Mutating a nanobody against a cyanobacterial DUF3368 protein

The starting design was a 113-residue nanobody, modelled with all three CDR loops against a patch of helix and strand on its target, a DUF3368 domain-containing protein from Cyanophyceae. Every structure and binding effect here was computed rather than measured.

Target sequence: MIVISDTSAITNLASINKLALLPLLYQQVIIPEAVYRELVDIEPPVPGSAEVQAASWLEVKLITNREVVERLQTEVRLDPGESEAIALVLELGADLLLIDERRGRAEADRLGIKITGLLGILVEAKR

Starting nanobody: QVQLVESGGGLVQPGRSLRLSCAASGYDGIPKVMAWYRQAPGKQRELVASIGLLGSTDYADSVKGRFTISRDNGKNTVYLQMNSLKPEDTAVYYCNVRYRDYWGQGTQVTVSS

Here is the predicted structure of the unmutated complex.
């Protein structure tokens, strides 16, 4: 199972101290470089910044198909993290995208990408 | 204080191999992506290969099938096995921990008859 996350799902889980659900449910999660930068290169630190830097279950992967990223940014007007996350799903044939941002979720759905977010993760964890 | 130390460069004939090493120390947290870049005279620095903490790899098209990146997480060390070297591979090779822009000093690789 290949699981990719956008920034929003990580910050939302971190804000409620539930980031540990990600390795519990999915064992490992992949994020694109832009998502990692959004989590660790911001001052003051966003929720989850320190946890993500220390996380052994989190893989960071570089995007190779910049054309898809550019189209999502210019035509769909998604931010860099969302654009790279969706592009990475398409590159890897990922099974699930963790995303809470409305425009990113809508584009992922239009492309046939399976998505979940904070609420879906919490529901799954209760089972 | 983050330090990256590259080694393994040298002068070799075309068709031969070299193995580069880079050890990272002083890094706060776990290095997520370690990479090799190279810069030839008069050229921009370019990504050669990268490797994630859990083993995902990416290669520049020009080295795919010839170069292999690997890492030893216990030593925070990244390696670049360079086979079938060509004169076009002549460059200074730099080790990098991506994010926060930590760079080594570089090691020279020269491929010449």
């Amino acid at each position: 199972m290949i699981v990719i996350s956008d920034t929003s799902a990580i910050t939302n889980l971190a804000s409620i101290n539930k980031l540990a659900l990600l390795p519990l449910l999915y064992q490992q999660v992949i994020i694109p470089e832009a998502v990692y930068r959004e989590l660790v290169d911001i001052e003051p630190p966003v929720p989850g910044s320190a946890e993500v830097q220390a996380a052994s279950w989190l893989e960071v992967k570089l995007i190779t198909n910049r054309e898809v990223v550019e189209r999502l940014q210019t035509e769909v007007r998604l931010d860099p993290g969302e654009s790279e996350a969706i592009a990475l799903v398409l590159e890897l044939g990922a099974d699930l995208l963790l995303i809470d941002e409305r425009r990113g979720r809508a584009e992922a759905d239009r492309l046939g990408i399976k998505i979940t977010g904070l609420l879906g993760i919490l529901v799954e964890a209760k089972r | 204080q983050v330090q990256l130390v590259e080694s393994g460069g040298g002068l070799v004939q075309p068709g031969r191999s070299l193995r580069l090493s880079c050890a990272a120390s002083g890094y706060d947290g776990i290095p997520k992506v370690m990479a090799w870049y190279r810069q030839a005279p008069g050229k921009q620095r370019e990504l050669v290969a990268s490797i994630g903490l859990l083993g995902s790899t990416d290669y520049a098209d020009s080295v795919k099938g010839r170069f292999t990146i690997s890492r030893d997480n216990g030593k925070n060390t990244v390696y670049l096995q360079m086979n079938s070297l060509k004169p076009e591979d002549t460059a200074v090779y730099y080790c990098n921990v991506r994010y926060r822009d930590y760079w080594g000093q570089g090691t020279q690789v020269t491929v010449s008859s």

Residues are numbered sequentially along each chain, not by an antibody scheme. In CDR1, I30 made a backbone hydrogen bond with target Q53, while K32 and V33 lay against target V60. CDR2 gathered around target E59, and its D58 formed a salt bridge with target K61. In CDR3, R98 paired with target E33 and Y99 rested on target Y36. Each trial mutated the best design so far, called the parent sequence.

Trial 1 was V33A+L54F+R100D. V33 had contacted target V60, L54 had met target Q28 and E59, and R100 had grazed target V40. Predicted affinity was about unchanged, and the parent sequence stayed. The nanobody sat differently, with F54 on target E33, Y36, R37, V40 and D41 and A33 lacking a steady partner. That patch may attract aromatic rings.

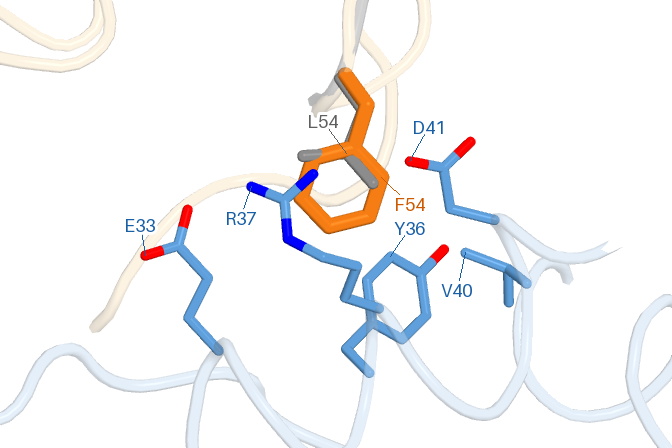
L54F beside target E33, Y36, R37, V40 and D41, with the old binder laid onto the new pose, the old side chain gray, the new one orange and target residues blue. The close-ups each come from a single predicted structure, whose polar contacts are dashed; the description keeps to bonds found in a majority of the models.

Trial 2, Y99F, removed the hydroxyl from a CDR3 ring that lay against target E33, Y36 and V60. Predicted affinity increased, and F99 was carried forward. It touched the same residues, so the contacts did not explain the gain. Perhaps, in this pose, the hydroxyl gave up water without finding a hydrogen-bond partner.

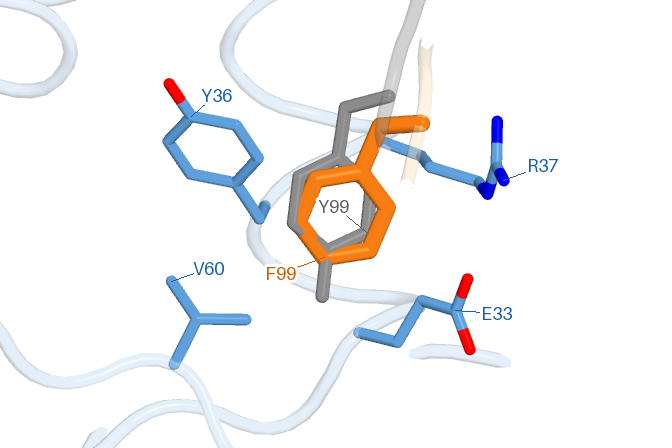
Y99F with target E33, Y36, R37 and V60.

Trial 3 changed CDR2 with L53V+L54R+S56D. All three old residues had hydrogen-bonded to target E59. The variant was a better predicted binder and became the parent sequence. R54 formed a salt bridge with target E59, D56 met target K61 and hydrogen-bonded to the target L62 backbone, and V53 had no steady contact. The pose shifted, releasing I30 and bringing F99 onto target V40 and D41. The new charges plausibly complemented the strand, though no mutation was tested alone.

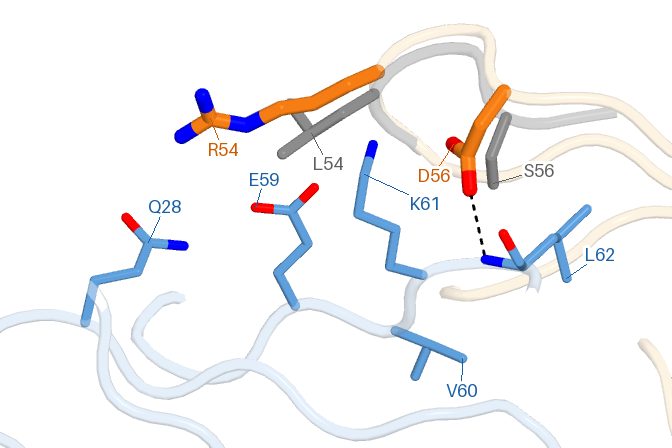
L54R+S56D with target Q28, E59, V60, K61 and L62, the old binder laid onto the new pose.

In trial 4, Y27R replaced a CDR1 tyrosine that only brushed target Y36 and Q53. Predicted affinity fell sharply, and Y27 stayed. The variant could not be placed reliably on the target. Such light contacts hardly explained the loss, but the ring may have supported the shape of CDR1.

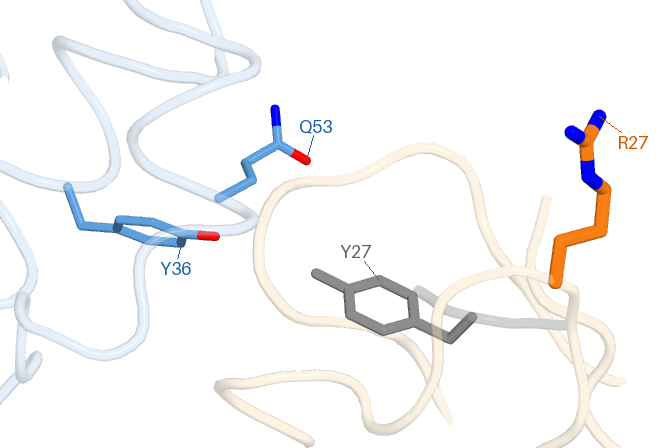
Y27R overlaid on the parent pose, near target Y36 and Q53.

Trial 5, F99L, altered the ring that now covered target E33, Y36, R37, V40 and D41. This variant was expected to be a much weaker binder and was dropped. In a shifted pose, L99 contacted target E33, Y36 and V60 and made a backbone hydrogen bond to target R37, while R54 lost its salt bridge. Leucine is hydrophobic too, so the broad, flat shape of the ring probably mattered.

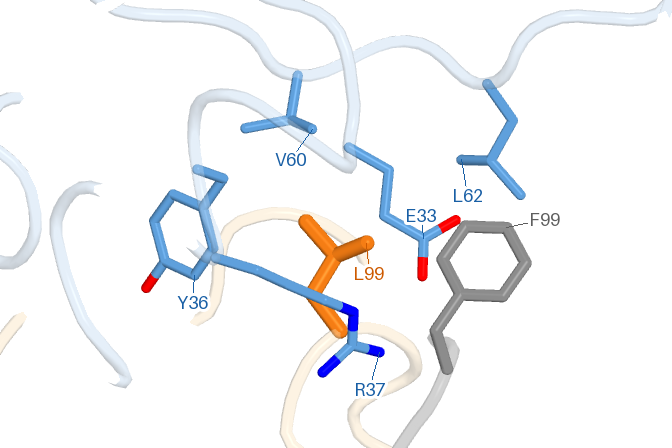
F99L with target E33, Y36, R37, V60 and L62, the old binder laid onto the new pose.

Trial 6 made D56E, lengthening the CDR2 side chain that met target K61 and the target L62 backbone. Predicted affinity was far lower, so D56 remained. No dependable pose emerged. Because the charge was conserved, the likely cause was geometric, with the extra methylene carrying the carboxylate past its partner.

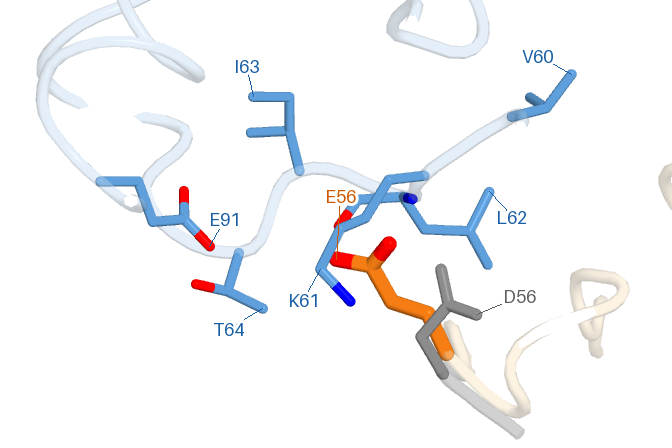
D56E overlaid on the parent pose, near target V60 through T64 and E91.

Trial 7 tested D58Q in CDR2, where the aspartate, once paired with target K61, now only grazed target L62. Predicted affinity rose, and Q58 joined the parent sequence. It lay against target L62 and hydrogen-bonded to the backbone of target I63. A longer, neutral side chain able to donate hydrogen bonds apparently suited the shifted pose.

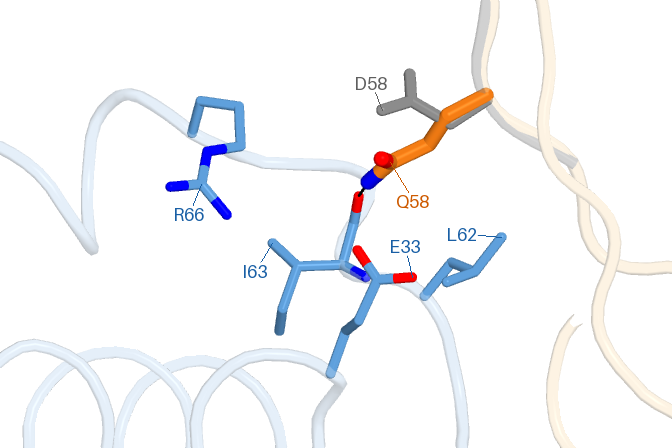
D58Q with target E33, L62, I63 and R66.

Trial 8, I51L, exchanged isomers at a CDR2 position in faint contact with target L62. The result was a much poorer predicted binder, and I51 was kept. There was no reliable pose to explain the loss. Isoleucine branches close to the backbone and favors strands, so it may have braced the base of the loop.

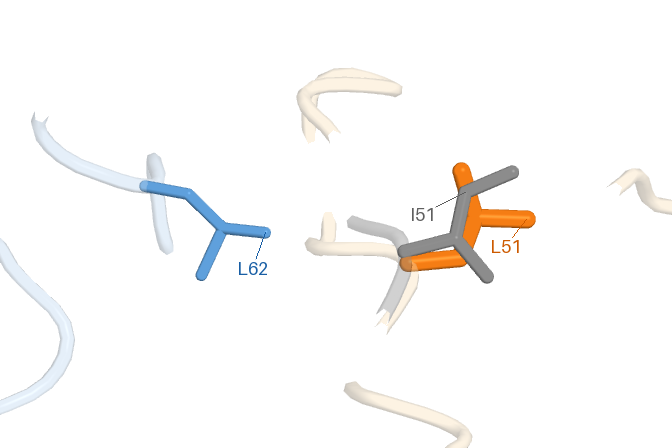
I51L overlaid on the parent pose, near target L62.

In trial 9, G52D added a side chain to CDR2 where glycine had scarcely reached target V60 and L62. Predicted affinity increased, and the mutation was retained. D52 formed a salt bridge with target K61 and took over from D56 the hydrogen bond to the target L62 backbone. D56 now also paired with target K61, and V53 met target E59. Filling the gap and flanking the lysine with acids probably both helped.

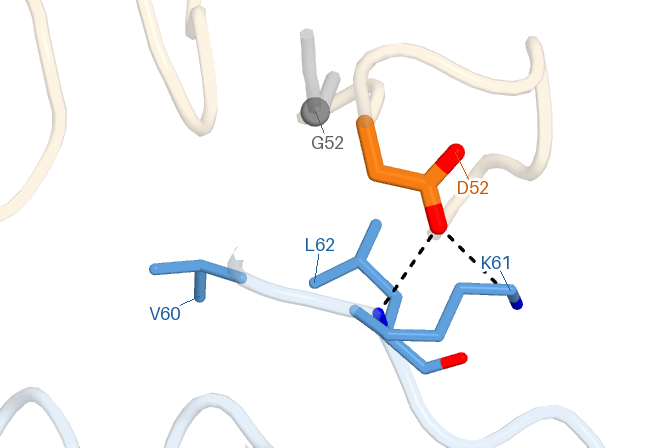
G52D with target V60, K61 and L62.

Trial 10 combined I51V+D56S+F99L. I51 had skimmed target L62, D56 had paired with target K61, and F99 had covered the helix around target Y36. Predicted affinity decreased greatly, and none was kept. The variant had no trustworthy placement. F99L had already been harmful alone, and removing a salt bridge may have added to the cost.

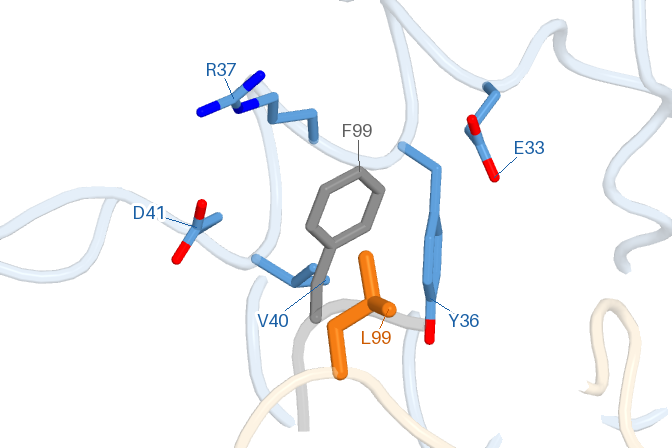
F99L overlaid on the parent pose, near target E33, Y36, R37, V40 and D41.

Trial 11 introduced V33T+I51M+R54F. V33 had rested on target V60 and L62, I51 had grazed that leucine, and R54 had paired with target E59. Predicted affinity fell steeply, leaving the parent sequence in place. The pose was uncertain. A hydroxyl in a hydrophobic contact, a disturbed loop base or the missing positive charge could each have contributed.

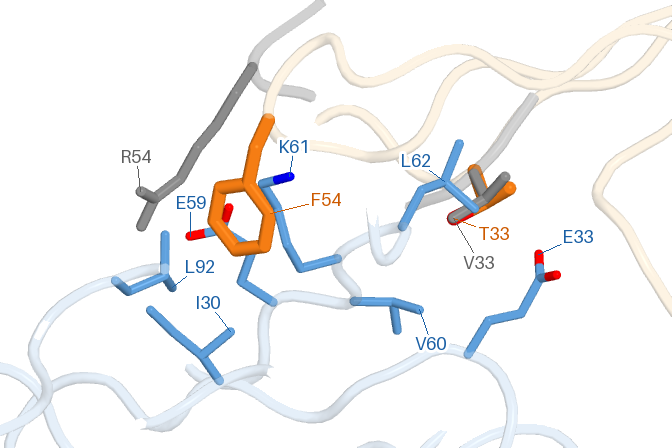
V33T+R54F overlaid on the parent pose, near target I30, E33, E59 through L62 and L92.

Trial 12 was R54L+Q58E+R98I. R54 and R98 had formed salt bridges with target E59 and E33, respectively, and Q58 had bonded to the target I63 backbone. The variant was a far poorer predicted binder and was set aside. It found no convincing pose. Removing two positive charges and adding a negative one likely suited those target glutamates badly, but the effects could not be separated.

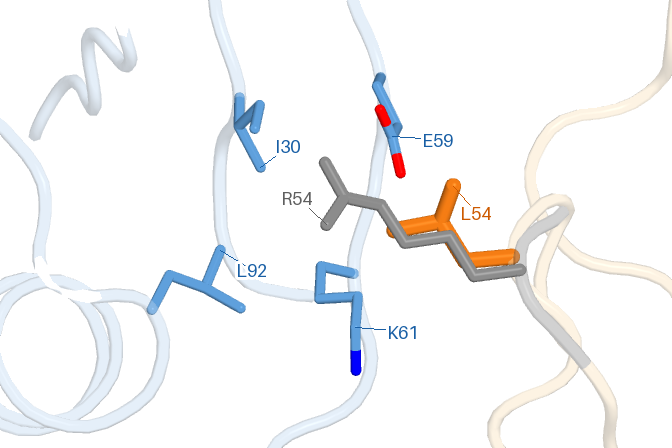
R54L overlaid on the parent pose, near target I30, E59, K61 and L92.

Trial 13, K32P, replaced the CDR1 lysine that lay along target Y36 and V60 and hydrogen-bonded to the backbone of target A55 and L58. Predicted affinity was much lower, and K32 stayed. The nanobody moved elsewhere, with P32 on target L111. Proline cannot donate those bonds and also constrains the loop, so the mutation probably removed an anchor.

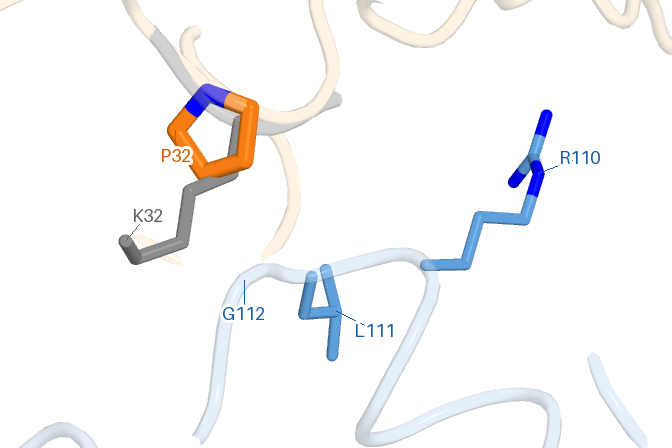
K32P with target R110, L111 and G112, the old binder laid onto the new pose.

Trial 14 made V33W at the CDR1 contact with target V60 and L62. Predicted affinity decreased sharply, and the mutation was discarded. No pose could be assigned with confidence. The indole was probably too bulky for the space between the loop and the target strand.

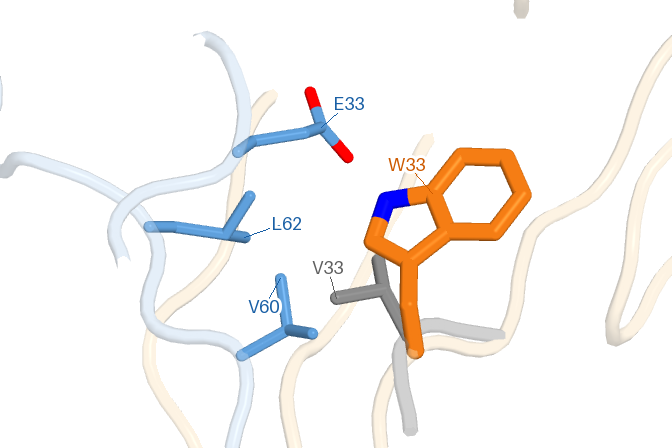
V33W overlaid on the parent pose, near target E33, V60 and L62.

Trial 15, V33L, changed the same valine facing target V60 and L62. Predicted affinity held about level, so the parent sequence was unchanged. L33 kept both contacts and reached target E33, while D56 lost touch with target T64. The site seemed to tolerate a modestly larger aliphatic group without rewarding it.

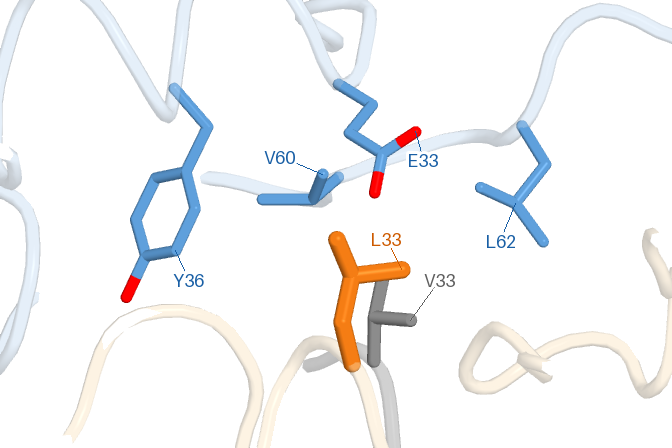
V33L with target E33, Y36, V60 and L62.

Trial 16 tested I51N+V53N+F99Y. I51 had brushed target L62, V53 had leaned on target E59, and F99 had occupied the patch around target Y36. The variant was expected to be a far weaker binder and was not kept. Its placement was unreliable. Polar replacements may have unsettled CDR2, consistent with the earlier sensitivity of position 51, although no single cause was isolated.

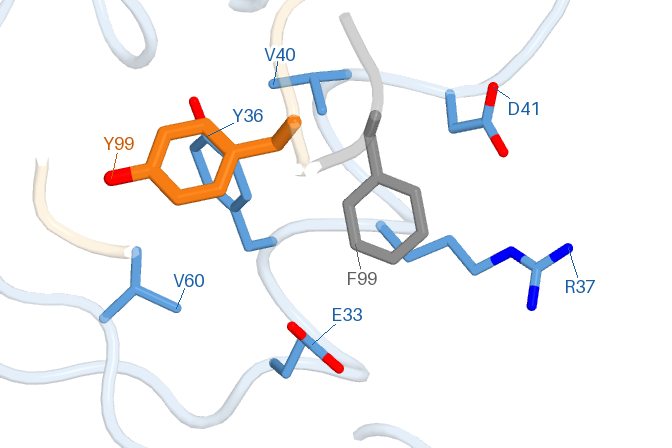
F99Y overlaid on the parent pose, near target E33, Y36, R37, V40, D41 and V60.

Trial 17 combined V33L+T57A+F99Y. V33 had contacted target V60 and L62, T57 in CDR2 had skimmed target L62, and F99 had covered the helical patch. Predicted affinity rose, and all three were carried forward. Y99 preserved the ring contacts and hydrogen-bonded to target E33, which L33 also touched, while A57 stayed peripheral. K32 gained contact with target Q53, and R100 hydrogen-bonded to it. The hydroxyl removed in trial 2 now had a partner and may have become useful. V33L alone had been neutral, but credit within this combination could not be assigned.

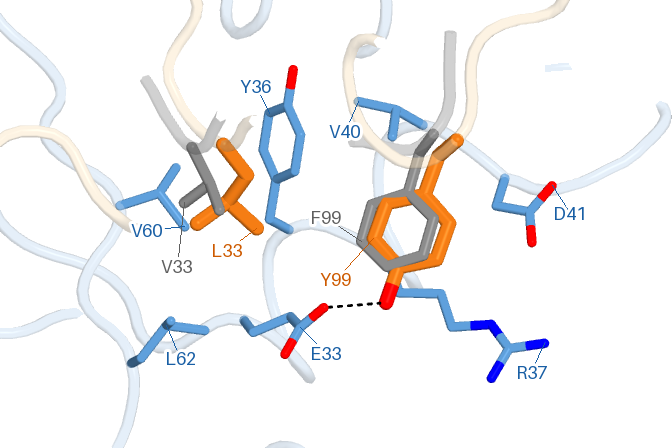
V33L+F99Y with target E33, Y36, R37, V40, D41, V60 and L62.

The trial 17 variant was the best design overall, with a confidently modelled interface and far higher predicted affinity than the start. It carried V33L+G52D+L53V+L54R+S56D+T57A+D58Q, position 99 having returned to tyrosine.

Final nanobody: QVQLVESGGGLVQPGRSLRLSCAASGYDGIPKLMAWYRQAPGKQRELVASIDVRGDAQYADSVKGRFTISRDNGKNTVYLQMNSLKPEDTAVYYCNVRYRDYWGQGTQVTVSS

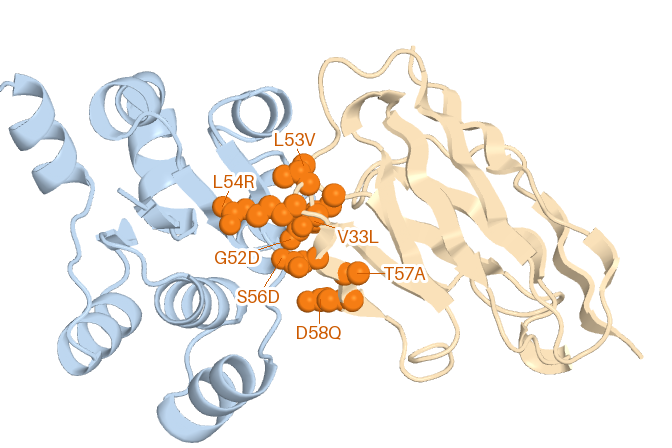
The whole final complex, with the target pale blue, the binder pale orange and side chains that differ from the start as orange spheres.

Against this target, the predictions favored a binder spanning both helix and strand. On the helix side, they favored an aromatic ring at binder position 99, phenylalanine or, where its hydroxyl had a partner, tyrosine, with R98 beside it pairing with target E33. In the middle, they favored K32 bonding to the target backbone and valine or leucine at position 33 against target V60 and L62. Along the strand, they favored complementary charges, with R54 facing target E59 and the short acids D52 and D56 facing target K61, plus neutral Q58 reaching the target I63 backbone.

The predictions disfavored proline at binder position 32, tryptophan at 33, glutamate at 56 and leucine at 99. They also argued for leaving Y27 and I51 alone: although these residues hardly met the target, every variant that replaced either was a much poorer predicted binder.